Client: How can a nanobody grip a site where helices, strands and loops mix greasy side chains with charged groups and backbone that need polar partners? The target is cytosine deaminase from Oxynema.

Target sequence: MVFGSLYPFLAAIEPLPEAEILVVEGWLPDYALEAALAQFDRGNYRQLVTTGLPLARGSYLVEYRDFATLAAATLAAVGADRDRLVAVPGPAVMKDRTYASAVALREWSIATGTEVRAIDLISLGPHTRRSWLLFQLALSEIDVSVGAIAVEPMDYDPQRWWQSSAGVRSVISETIAYLYARFFQGTI

Starting nanobody: EVQLQASGGGFVQPGGSLRLSCAASGYTFSIFAMGWFRQAPGKEREFVSAIDLYGGEYTYYADSVKGRFTISRDNSKNTVYLQMNSLRAEDTATYYCAPFYGVPLSTSTANYKYWGQGTQVTVSS

Co-folded model of the target and the binder:
């Protein structure tokens, strides 16, 4: 029971029917970005938004020096409509990087006057629950509802995550990180 | 509410210089890239320059102004600047500032609504 319910809890799939903007975390691998584009194309979203912080490695070797811009370029290369694609980079921070991305999205909405009441957030597997919590916290200040859509990871079997080191590392570390966010970051 | 107040425009002879300023309020200035745009009569608004949110480490310029214009910012004053040197008649336009996203992926600002009034730069031929 515990093993069978932990993954679906962390890898939440709870989109909002009224969501107008699809947000994807820019650090996601290419296959997950492609899944985000597929979700964008079949949904009724008016904008596809990427988030992310500066690259910590190889930034001098690439044209795009943060994950938000890099992910947006990737999406454009695989066919996303550039007129509906927006990159929202966040500041360099030492910690709480997911929350910093969420705050950058909030401030983007304020600064551009892009008024929306609901978004859907795309993240990867077990990371999704923590990202969802942190985006809800940041966006609650402007009364924006957040749905979540977990993309399945390709480096382990989600239904038997305990049978590989990648699955165990992912699920256990995100469980711990979610509990920390839920009980210590959510009081900020 | 978001306010963007550009200033420093005026009349100048070809080859002259101007320094534009843009004071921003109503949002967290320090976490946004900022851009300068211009619109000549009868033309669409076009990108001029942008400066990153990372302390100004990365700057971007349209080819038509590269080497002549310099963008800078002061986060303690919530202000972005555009130093314009070697001005030409084709630089005549109303200049606007705005938060800038997706550099250099997209220079489109179709959804941005807080442009302010801008500042007029006129370079006599």
């Amino acid at each position: 029971m515990v093993f069978g319910s932990l993954y679906p809890f962390l890898a939440a799939i709870e989109p909002l029917p009224e969501a107008e903007i699809l947000v994807v975390e820019g650090w996601l691998p290419d296959y997950a970005l492609e899944a985000a584009l597929a979700q964008f194309d079949r949904g009724n979203y008016r904008q596809l938004v990427t988030t992310g912080l500066p690259l910590a490695r190889g930034s001098y070797l690439v044209e795009y020096r943060d994950f938000a811009t890099l992910a947006a370029a990737t999406l454009a290369a695989v066919g996303a409509d550039r007129d509906r694609l927006v990159a929202v980079p966040g500041p360099a921070v030492m910690k709480d990087r997911t929350y910093a991305s969420a705050v950058a999205l909030r401030e983007w909405s304020i600064a551009t006057g892009t008024e929306v009441r609901a978004i859907d957030l795309i993240s990867l597997g077990p990371h999704t629950r923590r990202s969802w919590l942190l985006f809800q916290l940041a966006l609650s200040e402007i009364d924006v509802s957040v749905g979540a859509i977990a993309v399945e990871p390709m480096d382990y079997d989600p239904q038997r995550w305990w049978q590989s080191s990648a699955g165990v590392r992912s699920v256990i570390s995100e469980t711990i990180a979610y509990l920390y966010a839920r009980f210590f970051q959510g009081t900020i | 509410e978001v306010q963007l107040q550009a200033s420093g425009g005026g009349f100048v002879q070809p080859g002259g210089s101007l320094r534009l300023s843009c004071a921003a309020s109503g949002y967290t200035f320090s976490i946004f890239a900022m851009g300068w745009f211009r619109q000549a009569p009868g033309k669409e608004r076009e990108f001029v320059s942008a400066i990153d949110l990372y302390g100004g480490e990365y700057t971007y310029y349209a080819d038509s102004v590269k080497g002549r214009f310099t963008i800078s910012r002061d986060n303690s004053k919530n202000t972005v600047y555009l130093q314009m040197n070697s001005l030409r008649a084709e630089d005549t336009a109303t200049y606007y500032c705005a938060p800038f996203y997706g550099v250099p992926l997209s220079t489109s600002t179709a959804n941005y609504k807080y442009w302010g009034q801008g500042t007029q730069v006129t370079v006599s031929s």

Consultant: It has to cover the nonpolar surface while replacing the hydrogen bonds that polar groups lose with water. Every structure and outcome here is a prediction, with no binding measurements behind it. Numbering runs sequentially along each chain, and each design builds on the best so far, the reference.

Client: What comes of L to W at position 53, Y to F at 54 and E to Y at 57, in CDR2?

Consultant: The starting nanobody has no reliable placement, so its contacts are unknown. This design comes out behind in the prediction. It is also unplaced, leaving no structural explanation.

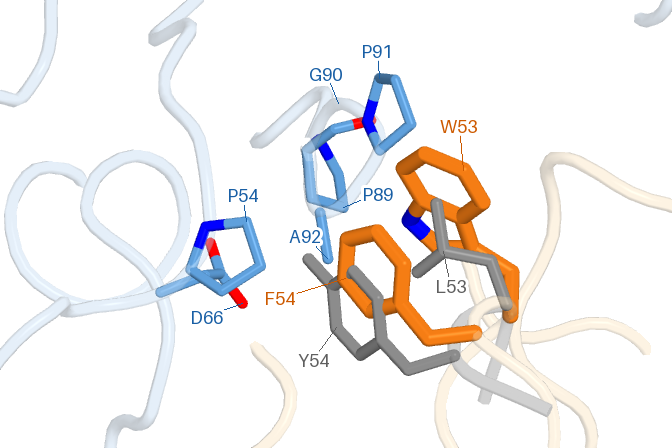
L to W at 53 and Y to F at 54 near target D66 and P89, with old side chains gray, new ones orange and target residues blue. The close-ups each come from a single predicted structure, whose polar contacts are dashed; some don't hold up in repeat predictions, and the text doesn't count them.

Client: And Y to F at position 54 with P to I at 104, in CDR3?

Consultant: Neither original residue has known partners. The pair is predicted to diminish binding, with no dependable pose to show why.

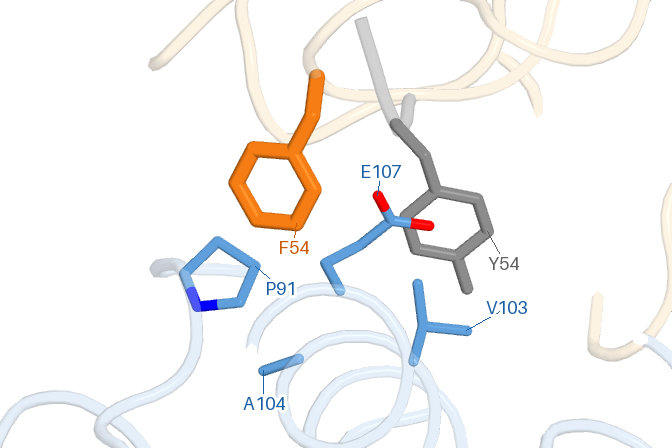
Y to F at 54, near target P91 and E107.

Client: What about K to G at position 113, in CDR3?

Consultant: The lysine's contacts are likewise unknown. The design falls behind in the prediction, and its placement stays uncertain.

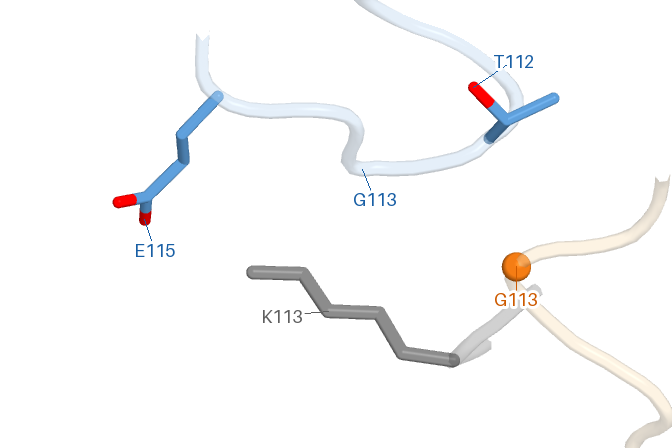
K to G at 113, near target T112 and G113.

Client: Suppose I to K at position 31, in CDR1, joins Y to M at 101 and L to Q at 105, in CDR3?

Consultant: Again there are no starting contacts to trust. Predicted binding is about level, the pose remains unresolved, and the start stays the reference.

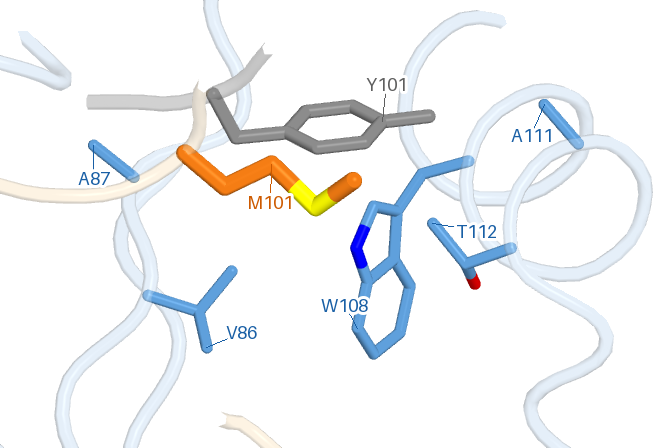
Y to M at 101, near target A87 and W108.

Client: And L to G at position 105 alone?

Consultant: The leucine has no assignable partner. This design comes out far ahead in the prediction and becomes the reference. The nanobody now has a defined pose, though G105 only grazes target R82. Glycine may remove obstructing bulk or allow a bend that leucine and glutamine resist.

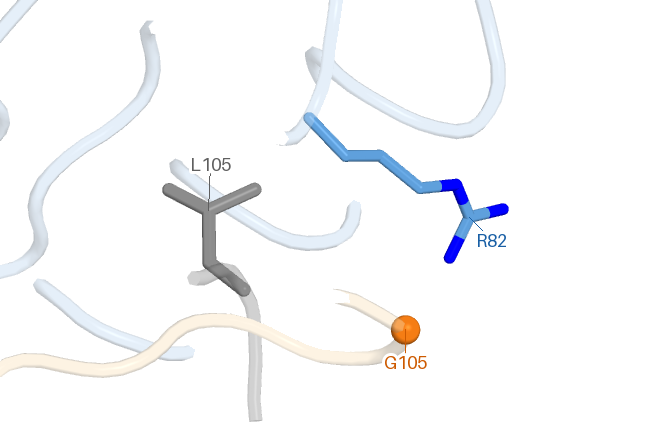
L to G at 105, near target R82.

Client: What of Y to Q at position 54 with, in CDR3, S to Q at 106, Y to P at 112 and K to T at 113?

Consultant: Y54 lies against target P54 and D66 and hydrogen-bonds to the G90 backbone. S106 touches target R82 and bonds to D83. Y112 rests on target T112, while K113 pairs backbones with that threonine and touches target G113. Predicted binding drops sharply. No reliable pose survives; proline could distort the backbone pairing, but the blame cannot be assigned.

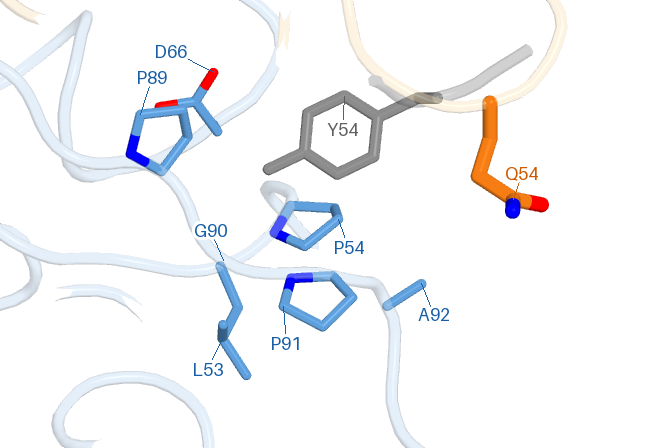
Y to Q at 54, near target P54, D66 and G90.

Client: How does F to W at position 100, in CDR3, fare?

Consultant: F100 has no lasting target contact. The mutation is predicted to diminish binding. Tryptophan finds no steady partner either, while binder V103 leaves target V86 and A87, and binder P104 leaves target A73. The larger ring perhaps shifts the loop.

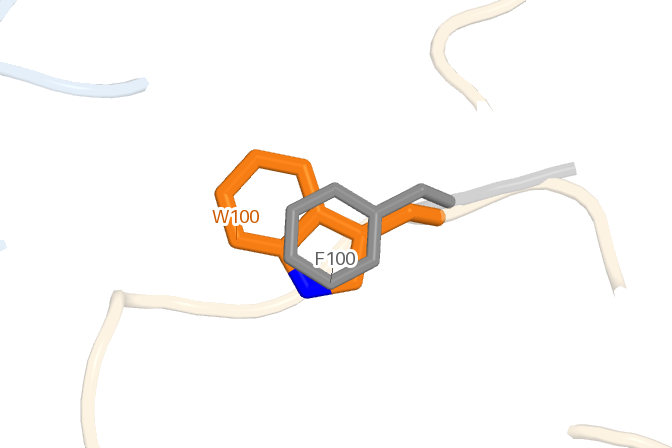
F to W at 100, with no target residue close enough to draw.

Client: Consider I to L at position 31, L to R at 53, Y to N at 101 and K to G at 113.

Consultant: I31 touches target E107, L53 meets target P89, Y101 covers target V88, W108 and T112, and K113 has its backbone pairing. The design comes out ahead in the prediction, and all four carry forward. L31 adds target G90 and P91, R53 bonds to the target G90 backbone, and binder G113 keeps the pairing. N101 touches target V86 and W108 and pairs backbones with A87. The new bonds plausibly help, though no mutation is isolated.

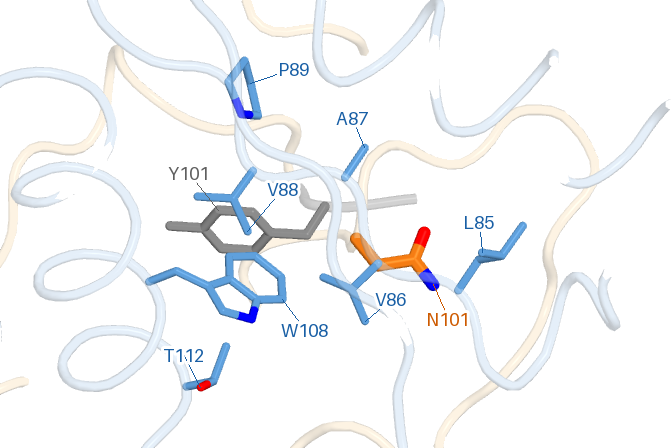
Y to N at 101, near target V86, A87 and W108.

Client: What about E to S at position 57 with A to E at 110, in CDR3?

Consultant: E57 forms a salt bridge with target R65, and A110 has no regular partner. The pair is predicted to boost binding and enters the reference. S57 hydrogen-bonds to that arginine, while E110 forms a salt bridge with target R46 and bonds to Q47. Engaging another polar patch without abandoning the first may explain the gain.

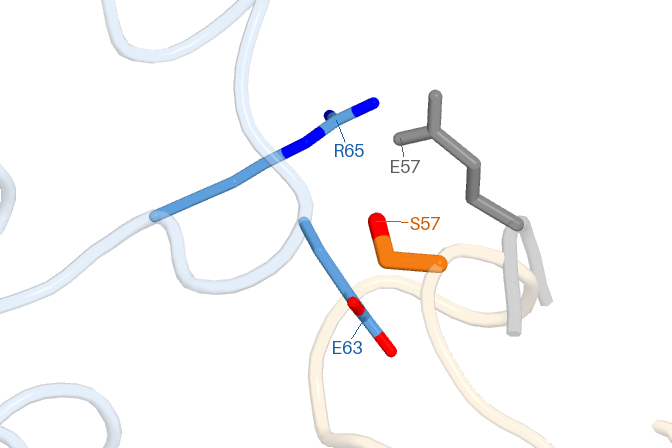
E to S at 57, near target E63 and R65.

Client: And F to Y at position 32, in CDR1, with F to V at 100 and S to N at 108, in CDR3?

Consultant: F32 sits against the target helix at E107, W108 and A111. F100 brushes target W108, and S108 contacts target D83, bonding through its own backbone. This design lands far behind in the prediction. Its pose becomes uncertain, obscuring the cause.

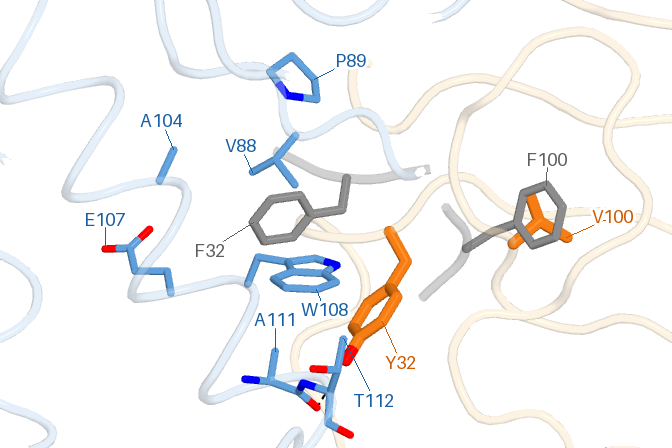
F to Y at 32 and F to V at 100, near target E107, W108 and A111.

Client: What does S to A at position 106 do?

Consultant: The serine touches target R82 and hydrogen-bonds to D83. Alanine is predicted to diminish binding greatly. It keeps the arginine contact but loses the bond, suggesting that the hydroxyl matters beside this carboxylate.

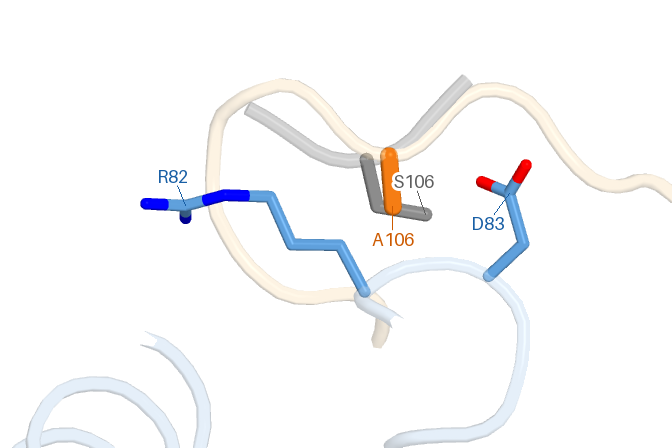
S to A at 106, near target R82 and D83.

Client: How about Y to P at position 54 with G to S at 105?

Consultant: Y54 now leans on target R65 and bonds to D66, while G105 skims target R82. The prediction puts this design far behind, without a trustworthy pose. Both mutations restrict the backbone, and proline also removes the phenol, so either could be responsible.

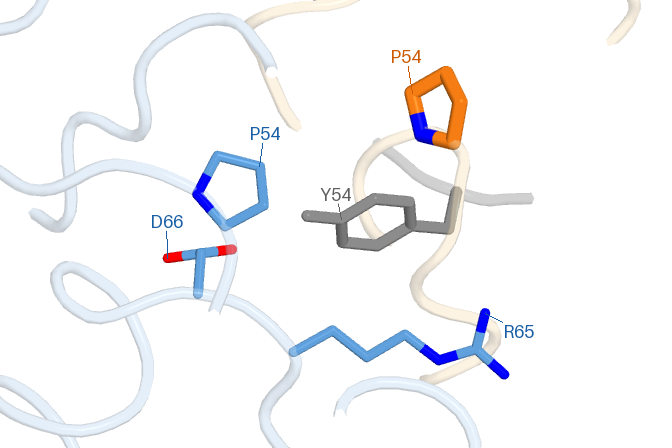
Y to P at 54, near target R65 and D66.

Client: And F to Y at position 32 with Y to M at 114, in CDR3?

Consultant: F32 lies on the target helix, and Y114 covers target A111, T112 and G113. Modelled binding falls steeply. Y32 touches target W108 and bonds to its backbone but loses the other helix contacts; M114 keeps only target T112. Binder T28 also loses its bond to target E107. The new bond apparently cannot repay these losses.

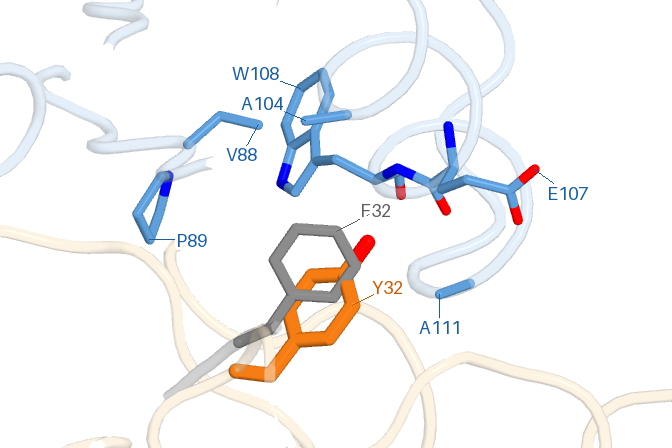
F to Y at 32, near target E107, W108 and A111.

Client: What follows from T to V at position 28, in CDR1, with N to T at 101?

Consultant: T28 hydrogen-bonds to target E107. N101 follows the target strand, touching V86 and bonding to the L85 and A87 backbones. The design comes out far behind in the prediction. Valine hardly reaches the glutamate; T101 retains target A87 and touches W108 but loses L85. Either missing bond could matter.

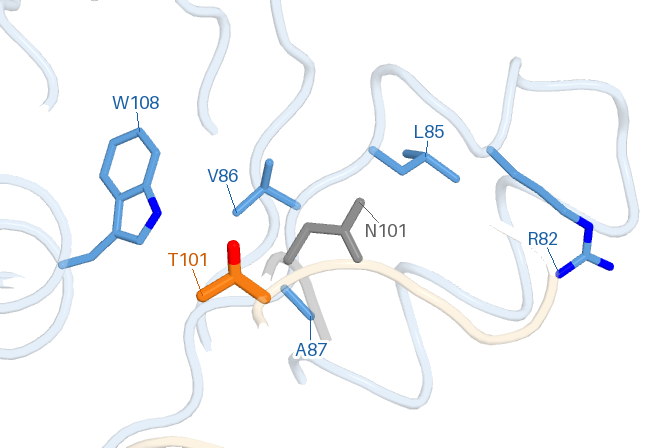
N to T at 101, near target L85, A87 and W108.

Client: Take S to N at position 106 with Y to G at 114.

Consultant: S106 engages target R82 and D83, and Y114 covers the target helix's end. A large loss of binding is predicted, and no clear pose remains. Asparagine may fit poorly, or the missing ring may be decisive.

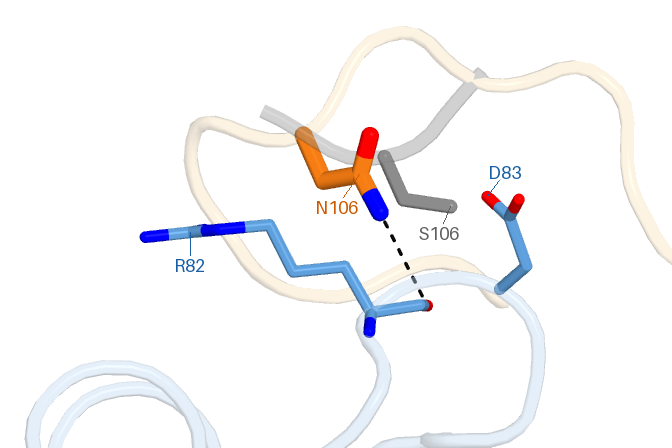
S to N at 106, near target R82 and D83.

Client: What about N to Y at position 101 alone?

Consultant: The asparagine contacts target L85, V86 and A87. Restoring tyrosine leaves the design far behind in the prediction. It keeps the backbone pairing and reaches target W108 and T112 but loses L85 and V86, while binder F32 and P99 lose helix contacts. A compact amide seems to suit this strand, whereas a ring may crowd its neighbours.

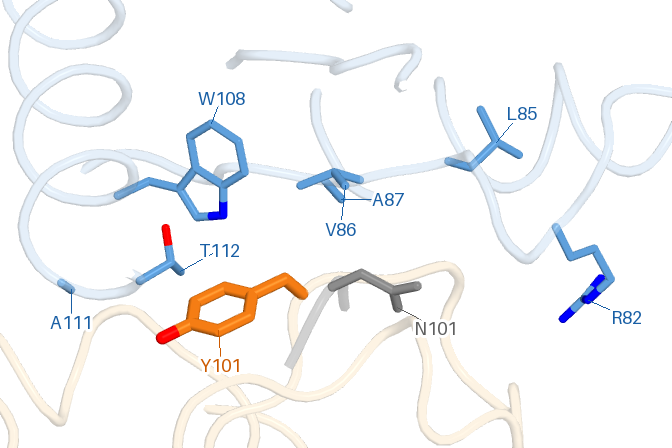
N to Y at 101, near target L85, W108 and T112.

Client: And R to M at position 53 with S to T at 57?

Consultant: R53 rests on target P89 and bonds to the G90 backbone; S57 bonds to target R65. Together the mutations are predicted to diminish binding markedly. Methionine keeps only the proline contact, and threonine scarcely meets the arginine. The lost hydrogen bonds are a likely cause.

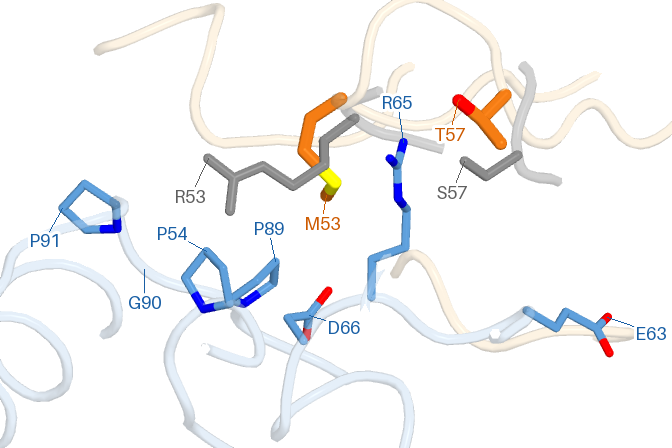
R to M at 53 and S to T at 57, near target R65, P89 and G90.

Client: What of F to W at position 100, T to N at 107 and T to P at 109, all in CDR3?

Consultant: F100 brushes target W108, T107 grazes target D83, and T109 has no steady partner. The design comes out ahead in the prediction and becomes the reference. N107 bonds through its backbone to target D83, and binder Y60 gains a bond to target E63. W100 and P109 add no contacts, though proline may stiffen the loop. Tryptophan alone is unfavorable in an earlier reference, so its companions or the changed background probably matter.

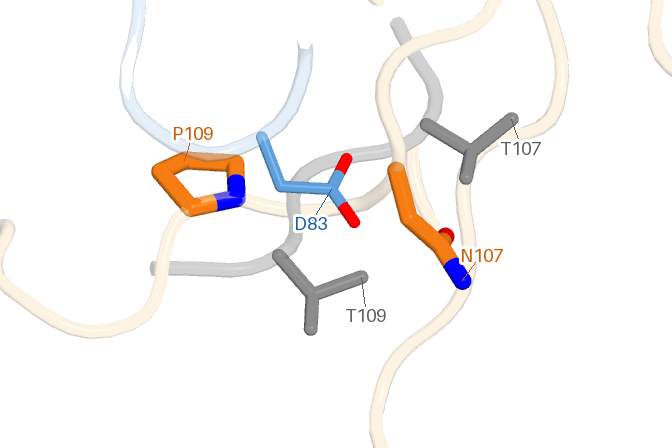
T to N at 107 and T to P at 109, near target D83.

Client: Which design is best overall?

Consultant: That one, far ahead of the start in the prediction: EVQLQASGGGFVQPGGSLRLSCAASGYTFSLFAMGWFRQAPGKEREFVSAIDRYGGSYTYYADSVKGRFTISRDNSKNTVYLQMNSLRAEDTATYYCAPWNGVPGSNSPENYGYWGQGTQVTVSS

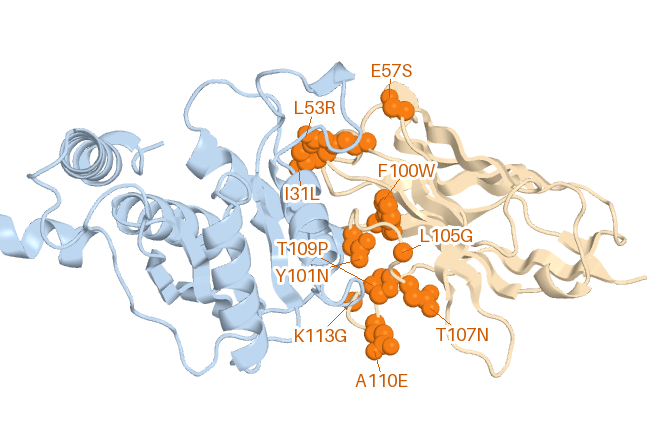
The final complex, target pale blue and binder pale orange, with side chains that differ from the start as orange spheres.

Client: So what does this target want from a binder?

Consultant: The predictions favor nonpolar cover for the target helix around W108, from binder L31, F32, P99 and Y112, with hydrogen bonds around it. These come from a compact amide at binder position 101 for the target strand, arginine at 53 for the target G90 backbone, and hydroxyl-bearing T28, Y54 and S57 for target E107, D66 and R65, respectively. Several of these preferences rest on combined mutations or contacts alone.

Single mutations give the clearest support to binder N101, G105 and S106, although the serine's bond to target D83 is absent from the final model. The predictions argue against a ring at 101, bulk at 105 and alanine at 106, and more tentatively against tyrosine at 32, proline at 54 or 112, and removing the ring at 114.